The target is a bacterial ester cyclase.

Target sequence: MKSNKEIVIDYSKAVWGDRNLSVIDQLVAQDAKIHSPFNTVQGSETMRGIVEKWLAAFPDLAITWEEFIAEGSRVVSRWSAIGTHLGGFFDTKPTYREVRYSGVTIYHLEKGKIVDYRALVDMHAILSQLEEYDSIESALES

Starting minibinder sequence: GGITRRQAVTVLGLALNLYQLLYFENPDDEEVAQEVLDWAVKQLRERGASEKQIERFEKFYWEFMQ

Structure prediction before any mutation:
């Protein structure tokens, strides 16, 4: 029987490393709460959409799993990421810039499934590194 | 006139980071997103943003919050 830590490690590597999104359907509860940097939504289907959005923007996204800490029903991952802005990111044109950022994800598991997922992502780092190629500048200049 | 691109990007990035922290404390409050926007708009106005710039900022902000 896998521990909660092992489940989260396996989830992380399968989804973000192997691009195996079917694992989301297996390991994320259908009514799980998903707290993204942008909103709070529900469900494994919504979680897959969030992952796809990130991978569309940064197809070469590579995450380093710095540490996993588990206690009881909760697992925390601390990670860093590098990716190249090669696809659209919320209606922005690709900038072709490399971005480096970090974050922490807090998982709550029940009966071997993720029921609450909260990512804290340094969005300021991402946007600052993309600043010279966005529609914000075009839209704000008049 | 108005604000620079760097100023707008900085405020947006900090707003998104702030949303995540405030939402952590109040997980079921849809009003958190609006409170963060109000804060961000205040920052933009203090830096000289025009109303046109603020309107466009608000559109981009809500696109991220979808």
């Amino acid at each position: 029987m896998k521990s909660n830590k092992e489940i989260v490690i396996d989830y992380s590597k399968a989804v973000w490393g192997d691009r195996n999104l079917s694992v989301i359907d297996q390991l994320v509860a259908q009514d799980a709460k998903i707290h993204s940097p942008f909103n709070t939504v529900q469900g494994s289907e919504t979680m897959r959409g969030i992952v796809e959005k990130w991978l569309a923007a940064f197809p070469d996204l590579a995450i380093t799993w710095e540490e996993f800490i588990a206690e009881g029903s909760r697992v925390v991952s601390r990670w860093s990421a590098i990716g190249t802005h090669l696809g659209g990111f919320f209606d922005t044109k690709p900038t072709y810039r490399e971005v480096r950022y970090s974050g922490v994800t807090i998982y709550h598991l029940e009966k071997g499934k993720i029921v609450d997922y909260r990512a804290l992502v340094d969005m300021h780092a991402i946007l600052s590194q993309l600043e010279e190629y966005d529609s914000i500048e075009s839209a704000l200049e008049s | 006139g108005g604000i620079t691109r760097r100023q707008a990007v900085t405020v947006l990035g900090l707003a998104l980071n702030l949303y995540q922290l405030l939402y952590f404390e109040n997980p079921d409050d849809e009003e958190v997103a609006q409170e963060v926007l109000d804060w961000a708009v205040k920052q933009l106005r203090e830096r000289g943003a025009s109303e046109k710039q603020i309107e466009r900022f608000e559109k981009f902000y809500w696109e991220f919050m979808q």

All structures and effects described here are predictions from a structural model, plausible but untested by experiment.

Trial 1 changes the binder's first helix: T to S at position 10, L to M at position 16 and N to E at position 17. Together they are predicted to diminish binding greatly. The variant cannot be reliably placed on the target. Originally, binder L16 rests against target F38 and M123, while binder N17 hydrogen-bonds to target D122 and the backbone of M123. A glutamate beside D122 would probably be repelled, though its effect is not isolated. The starting design remains the current lead.

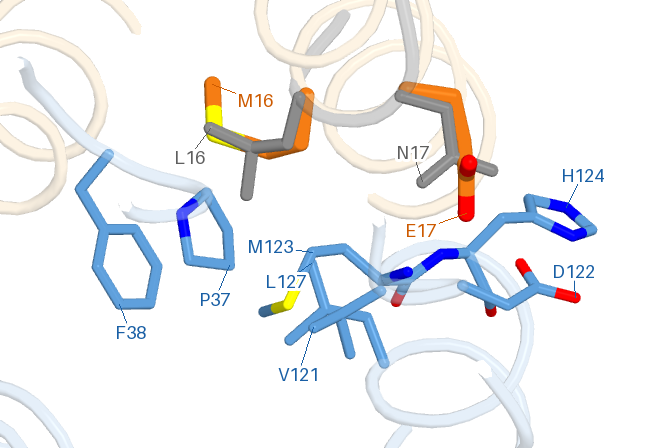
N to E at position 17 and L to M at position 16, laid onto the earlier pose near target F38, D122 and M123, with old side chains gray, new ones orange and target residues blue. Throughout, dashed lines are the polar contacts of just the one model drawn; some don't hold up in repeat predictions, and the text doesn't count them.

Trial 2 changes L to Q at position 14 and F to L at position 64, and is predicted to boost binding. Binder Q14 only grazes target H124, where leucine had packed. In the third helix, the smaller binder L64 keeps target F90 but loses F38. Elsewhere, binder D29 gains a hydrogen bond to the backbone of target T40, and binder E63 no longer lies near the like charge of target D91. These indirect shifts may explain the gain. Both changes enter the current lead.

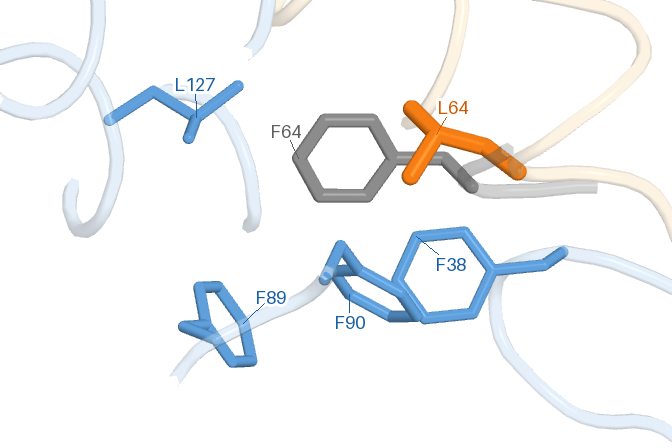
F to L at position 64, beside target F38 and F90.

Trial 3 combines L to Y at position 16, Y to R at position 19 and Y to E at position 23. The set is predicted to diminish binding and is dropped. Binder Y16 keeps target M123 but loses F38. Binder Y19 had lain against target P37, F38 and N39; arginine hydrogen-bonds to this loop's backbone but packs only against F38. Binder Q66 also loses its hydrogen bond to target N39, while binder E23 makes little contact. The new polar bonds seem a poor trade for the lost packing.

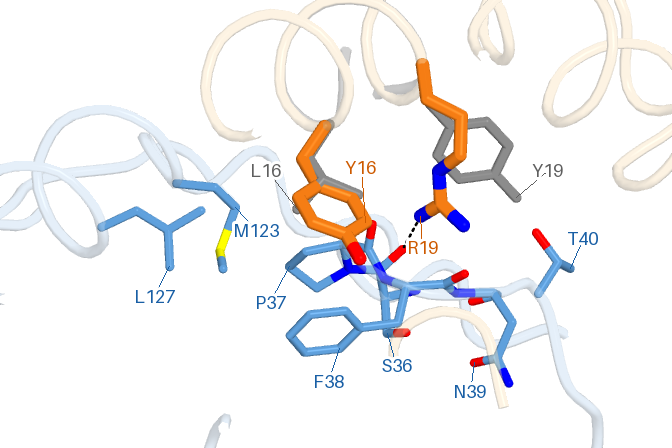
Y to R at position 19 and L to Y at position 16, near target P37, F38, N39 and M123.

In trial 4, A to L at position 8 and M to S at position 65 are predicted to diminish binding. Neither residue at position 8 holds a target contact. Binder M65 sits against target F38, which the short, polar serine hardly reaches, so lost hydrophobic contact is the likelier cause. Neither change is kept.

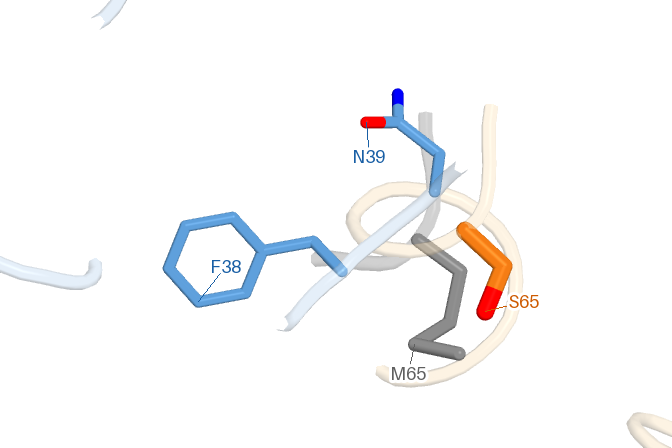
M to S at position 65, beside target F38 and N39.

Trial 5 changes N to E at position 17, Y to R at position 19 and L to F at position 64. This is predicted to diminish binding sharply, and the current lead stands. No reliable bound arrangement emerges to explain why, although the changes put both binder N17's hydrogen bonds and binder Y19's packing at risk.

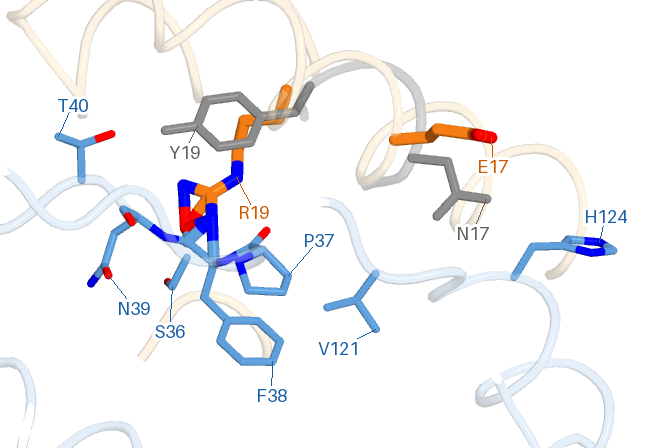
Y to R at position 19 and N to E at position 17, near target P37, F38 and H124.

Trial 6 pairs R to M at position 5 with L to K at position 64 and is predicted to diminish binding. Binder M5 still touches target E137 but cannot form arginine's salt bridge. Binder K64 keeps target F90 and adds a salt bridge to D91. That bridge apparently fails to offset losing the other, or placing a charge beside an aromatic surface. The pair is set aside.

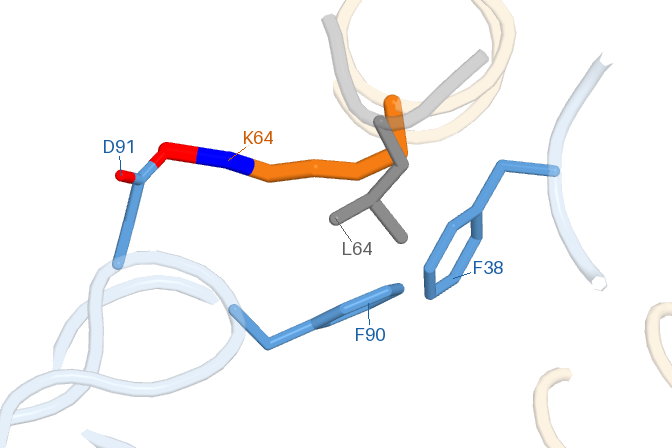
L to K at position 64, beside target F38, F90 and D91.

Trial 7, T to D at position 10, is predicted to boost binding. Threonine on the binder's first helix simply leans against target H124, whereas aspartate hydrogen-bonds to it. A carboxylate is a good acceptor for a histidine NH, and this bond probably supplies the gain. D10 joins the current lead.

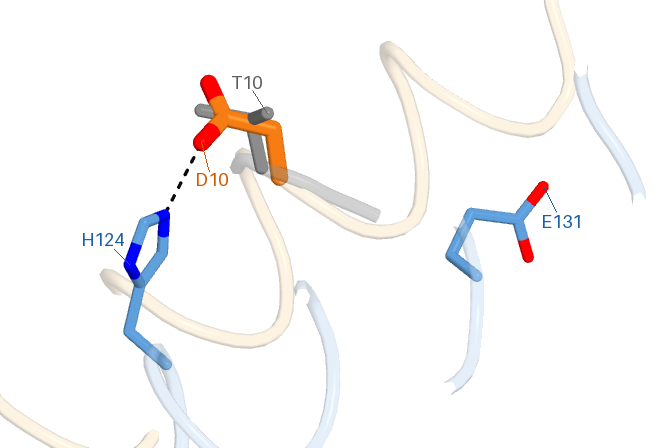
T to D at position 10, near target H124 and E131.

Trial 8 changes Y to M at position 23, F to L at position 24 and D to E at position 29. The combination is predicted to boost binding. Binder L24 retains the contact with target R118 and adds the hydrophobic L120. In the second helix, the longer binder E29 preserves the hydrogen bonds to target T40 and also packs against it. Binder M23 only brushes the target, where tyrosine had no lasting contact. Added packing plausibly helps, but no single change can be credited. All three are carried forward.

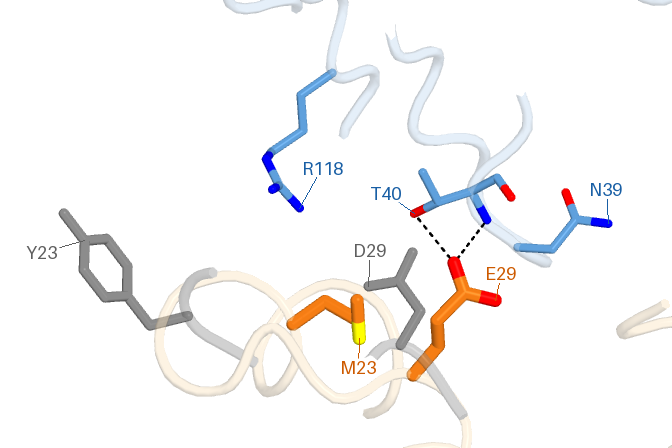
D to E at position 29 and Y to M at position 23, near target N39, T40 and R118.

Trial 9, R to E at position 56, is predicted to leave binding about the same. Neither side chain at this third-helix position steadily engages the target, which may be why reversing the charge matters little. The current lead keeps R56.

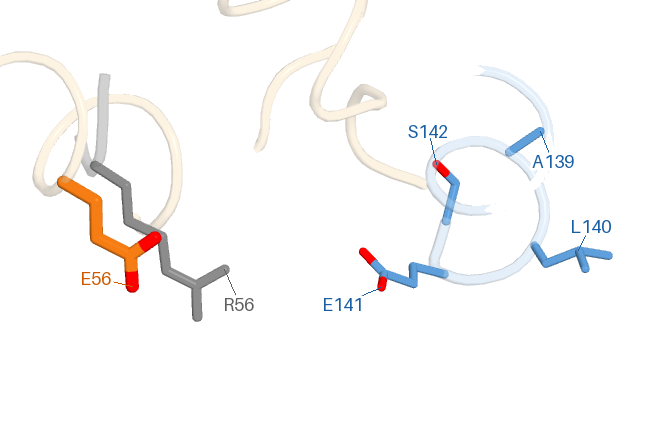
R to E at position 56, with target A139, L140 and E141.

In trial 10, L to Y at position 16, N to E at position 17 and E to F at position 29 are predicted to diminish binding severely. The variant has no dependable placement and is discarded. In the current lead, binder L16 nestles among target F38, F90 and M123, while binder N17 and E29 hydrogen-bond to target D122 and T40, respectively. Crowding, charge repulsion and lost bonds could all contribute.

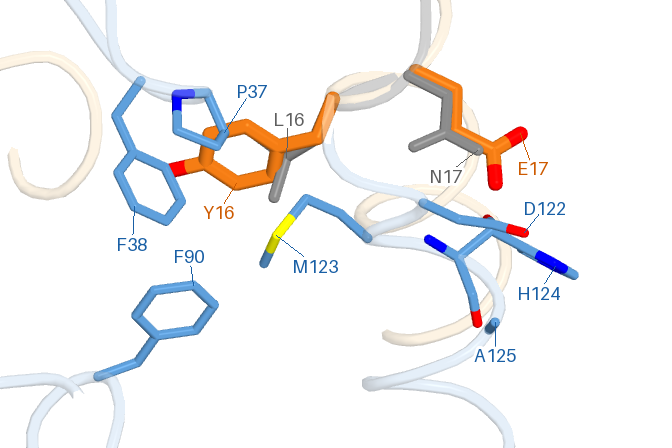
L to Y at position 16 and N to E at position 17, laid onto the earlier pose near target F38, F90, D122 and M123.

Trial 11 changes R to H at position 5 and Y to L at position 19, and is predicted to diminish binding. Binder R5, which now forms a salt bridge with target E132, gives way to a histidine that hydrogen-bonds to target E131. Binder L19 only skims the target loop that tyrosine's broad ring covers. Either loss could matter, and neither change is kept.

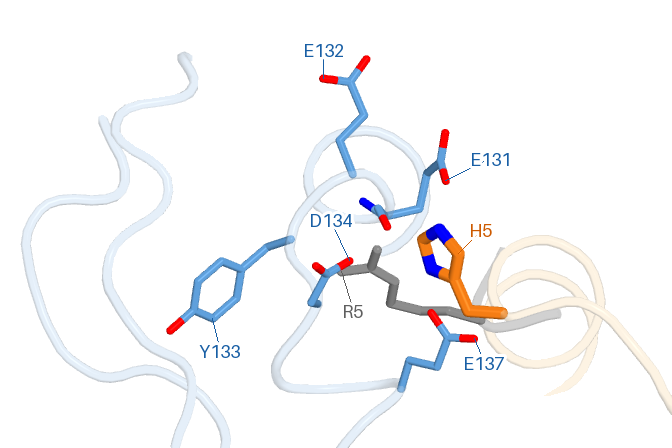
R to H at position 5, near target E131 and E132.

Trial 12, Q to L at position 14, leaves predicted binding essentially unchanged. Both residues lie against target H124, although binder E29 loses a hydrogen bond to target T40. This reversal suggests that trial 2 owed more to position 64, though the surrounding design has since changed. Q14 stays.

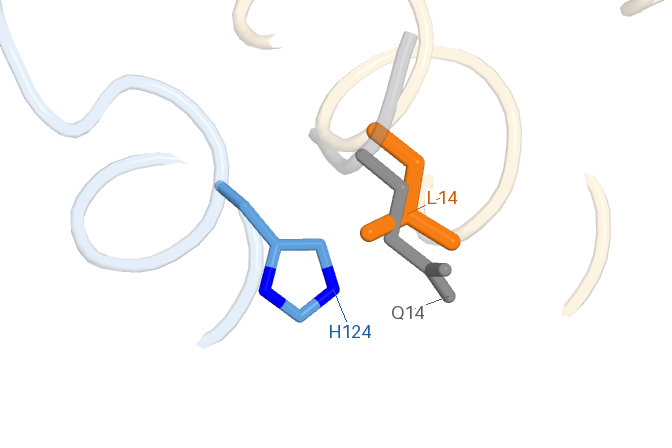
Q to L at position 14, beside target H124.

Trial 13 changes N to F at position 17, Y to F at position 19 and R to F at position 56. These are predicted to diminish binding greatly and are not adopted. Binder F19 preserves tyrosine's loop contacts, and position 56 remains disengaged. Binder F17, however, loses asparagine's hydrogen bonds to target D122 and the backbone of M123 and H124. A phenyl ring cannot replace an amide's donor and acceptor, making this the likeliest cause.

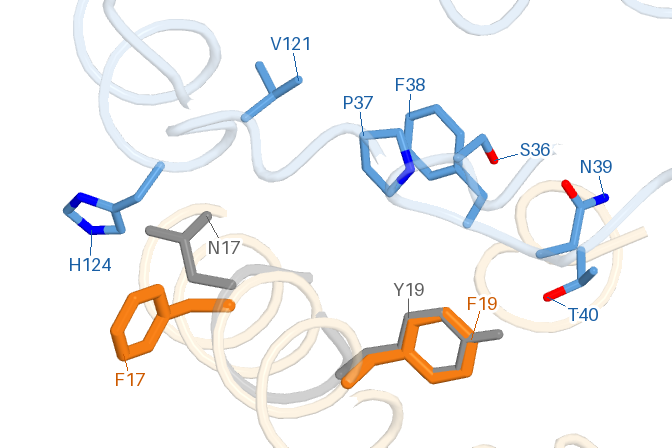
Y to F at position 19 and N to F at position 17, near target P37, F38 and H124.

Trial 14, L to E at position 64, is predicted to diminish binding. Binder L64 now touches both target F38 and F90, whereas glutamate retains only F90. A negative charge probably suits neither this aromatic patch nor the nearby target D91. L64 is retained.

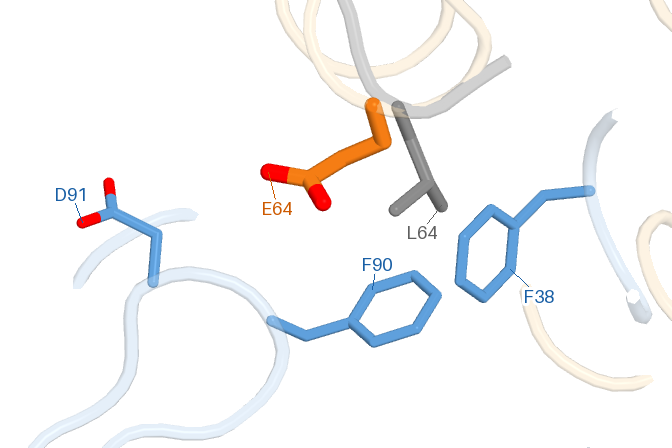
L to E at position 64, beside target F38, F90 and D91.

Trial 15 combines Y to L at position 19, L to H at position 64 and Q to Y at position 66, and is predicted to diminish binding sharply. Binder L19 scarcely reaches target P37, and binder H64 loses target F38. At the binder's tail, Y66 lacks Q66's backbone hydrogen bond to target N39. All three loosen contact with the same target loop, so their costs may accumulate. The current lead stands.

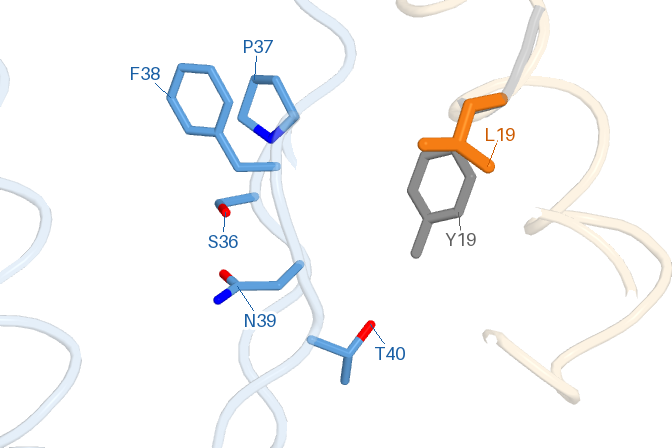
Y to L at position 19, beside target P37, F38 and N39.

Trial 16 changes R to M at position 5, L to N at position 12 and Y to A at position 19. The set is predicted to diminish binding greatly and is dropped. Binder M5 forfeits the salt bridge to target E132, and binder N12 puts a polar group against the hydrophobic target L127. Binder A19 loses the target loop, while binder L16 and Q20 lose target F38 and P37, respectively. Binder E29 trades its bond to the target T40 backbone for interactions with target H35 and R118, apparently too little compensation.

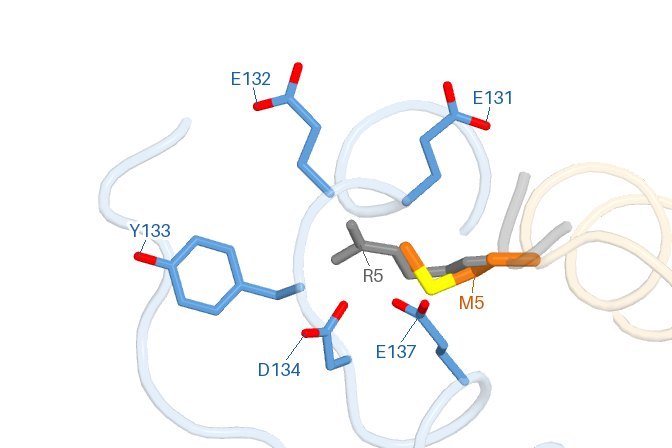
R to M at position 5, near target E132, D134 and E137.

Trial 17, D to S at position 10, is predicted to leave binding much as it is. Serine also hydrogen-bonds to target H124, suggesting that the bond, which threonine did not make, matters more than the charge. D10 stays.

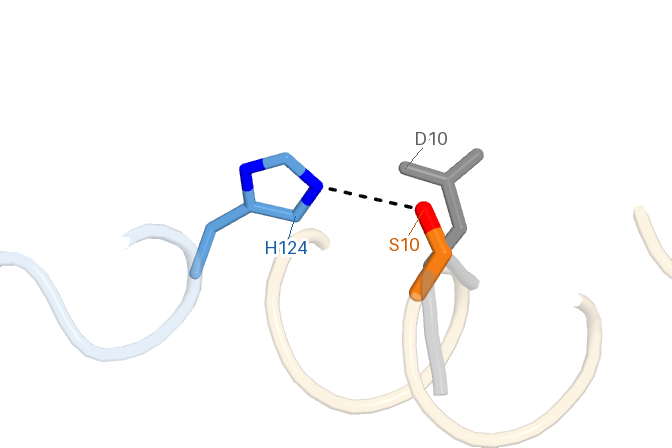
D to S at position 10, beside target H124.

The best design overall comes from trial 8 and is predicted to bind far better than the start. It carries D10, Q14, M23, L24, E29 and L64.

Final sequence: GGITRRQAVDVLGQALNLYQLLMLENPDEEEVAQEVLDWAVKQLRERGASEKQIERFEKFYWELMQ

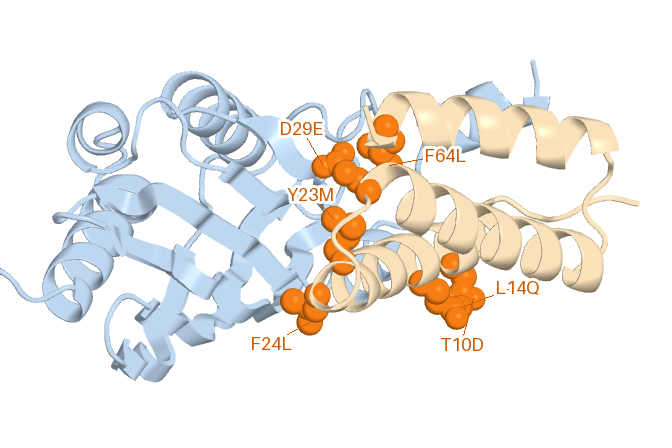
The final complex, with the target pale blue, the binder pale orange and side chains that differ from the start as orange spheres.

The predictions favor a binder that combines hydrogen bonding around target D122 with hydrophobic cover over target F38 and F90. Binder position 17 appears to need a small amide, since every variant with glutamate or phenylalanine there fares far worse, though always alongside other changes. An aromatic ring at binder position 19 covers target P37 to N39, while binder L16, L64 and M65 supply nonpolar side chains around target F38.

Around this core, the predictions favor aspartate or serine at binder position 10 to bond with target H124, arginine at binder position 5 for the target's acidic loop, and binder L24 and E29 facing target L120 and T40. Binder L12 covers target L127, and binder Q20 bonds to the backbone of target V121. Binder positions 14 and 56 tolerate the single changes tried. The changes to avoid are those that put a charge at binder position 17 or 64, remove the ring at 19, or uncover target F38 without compensation.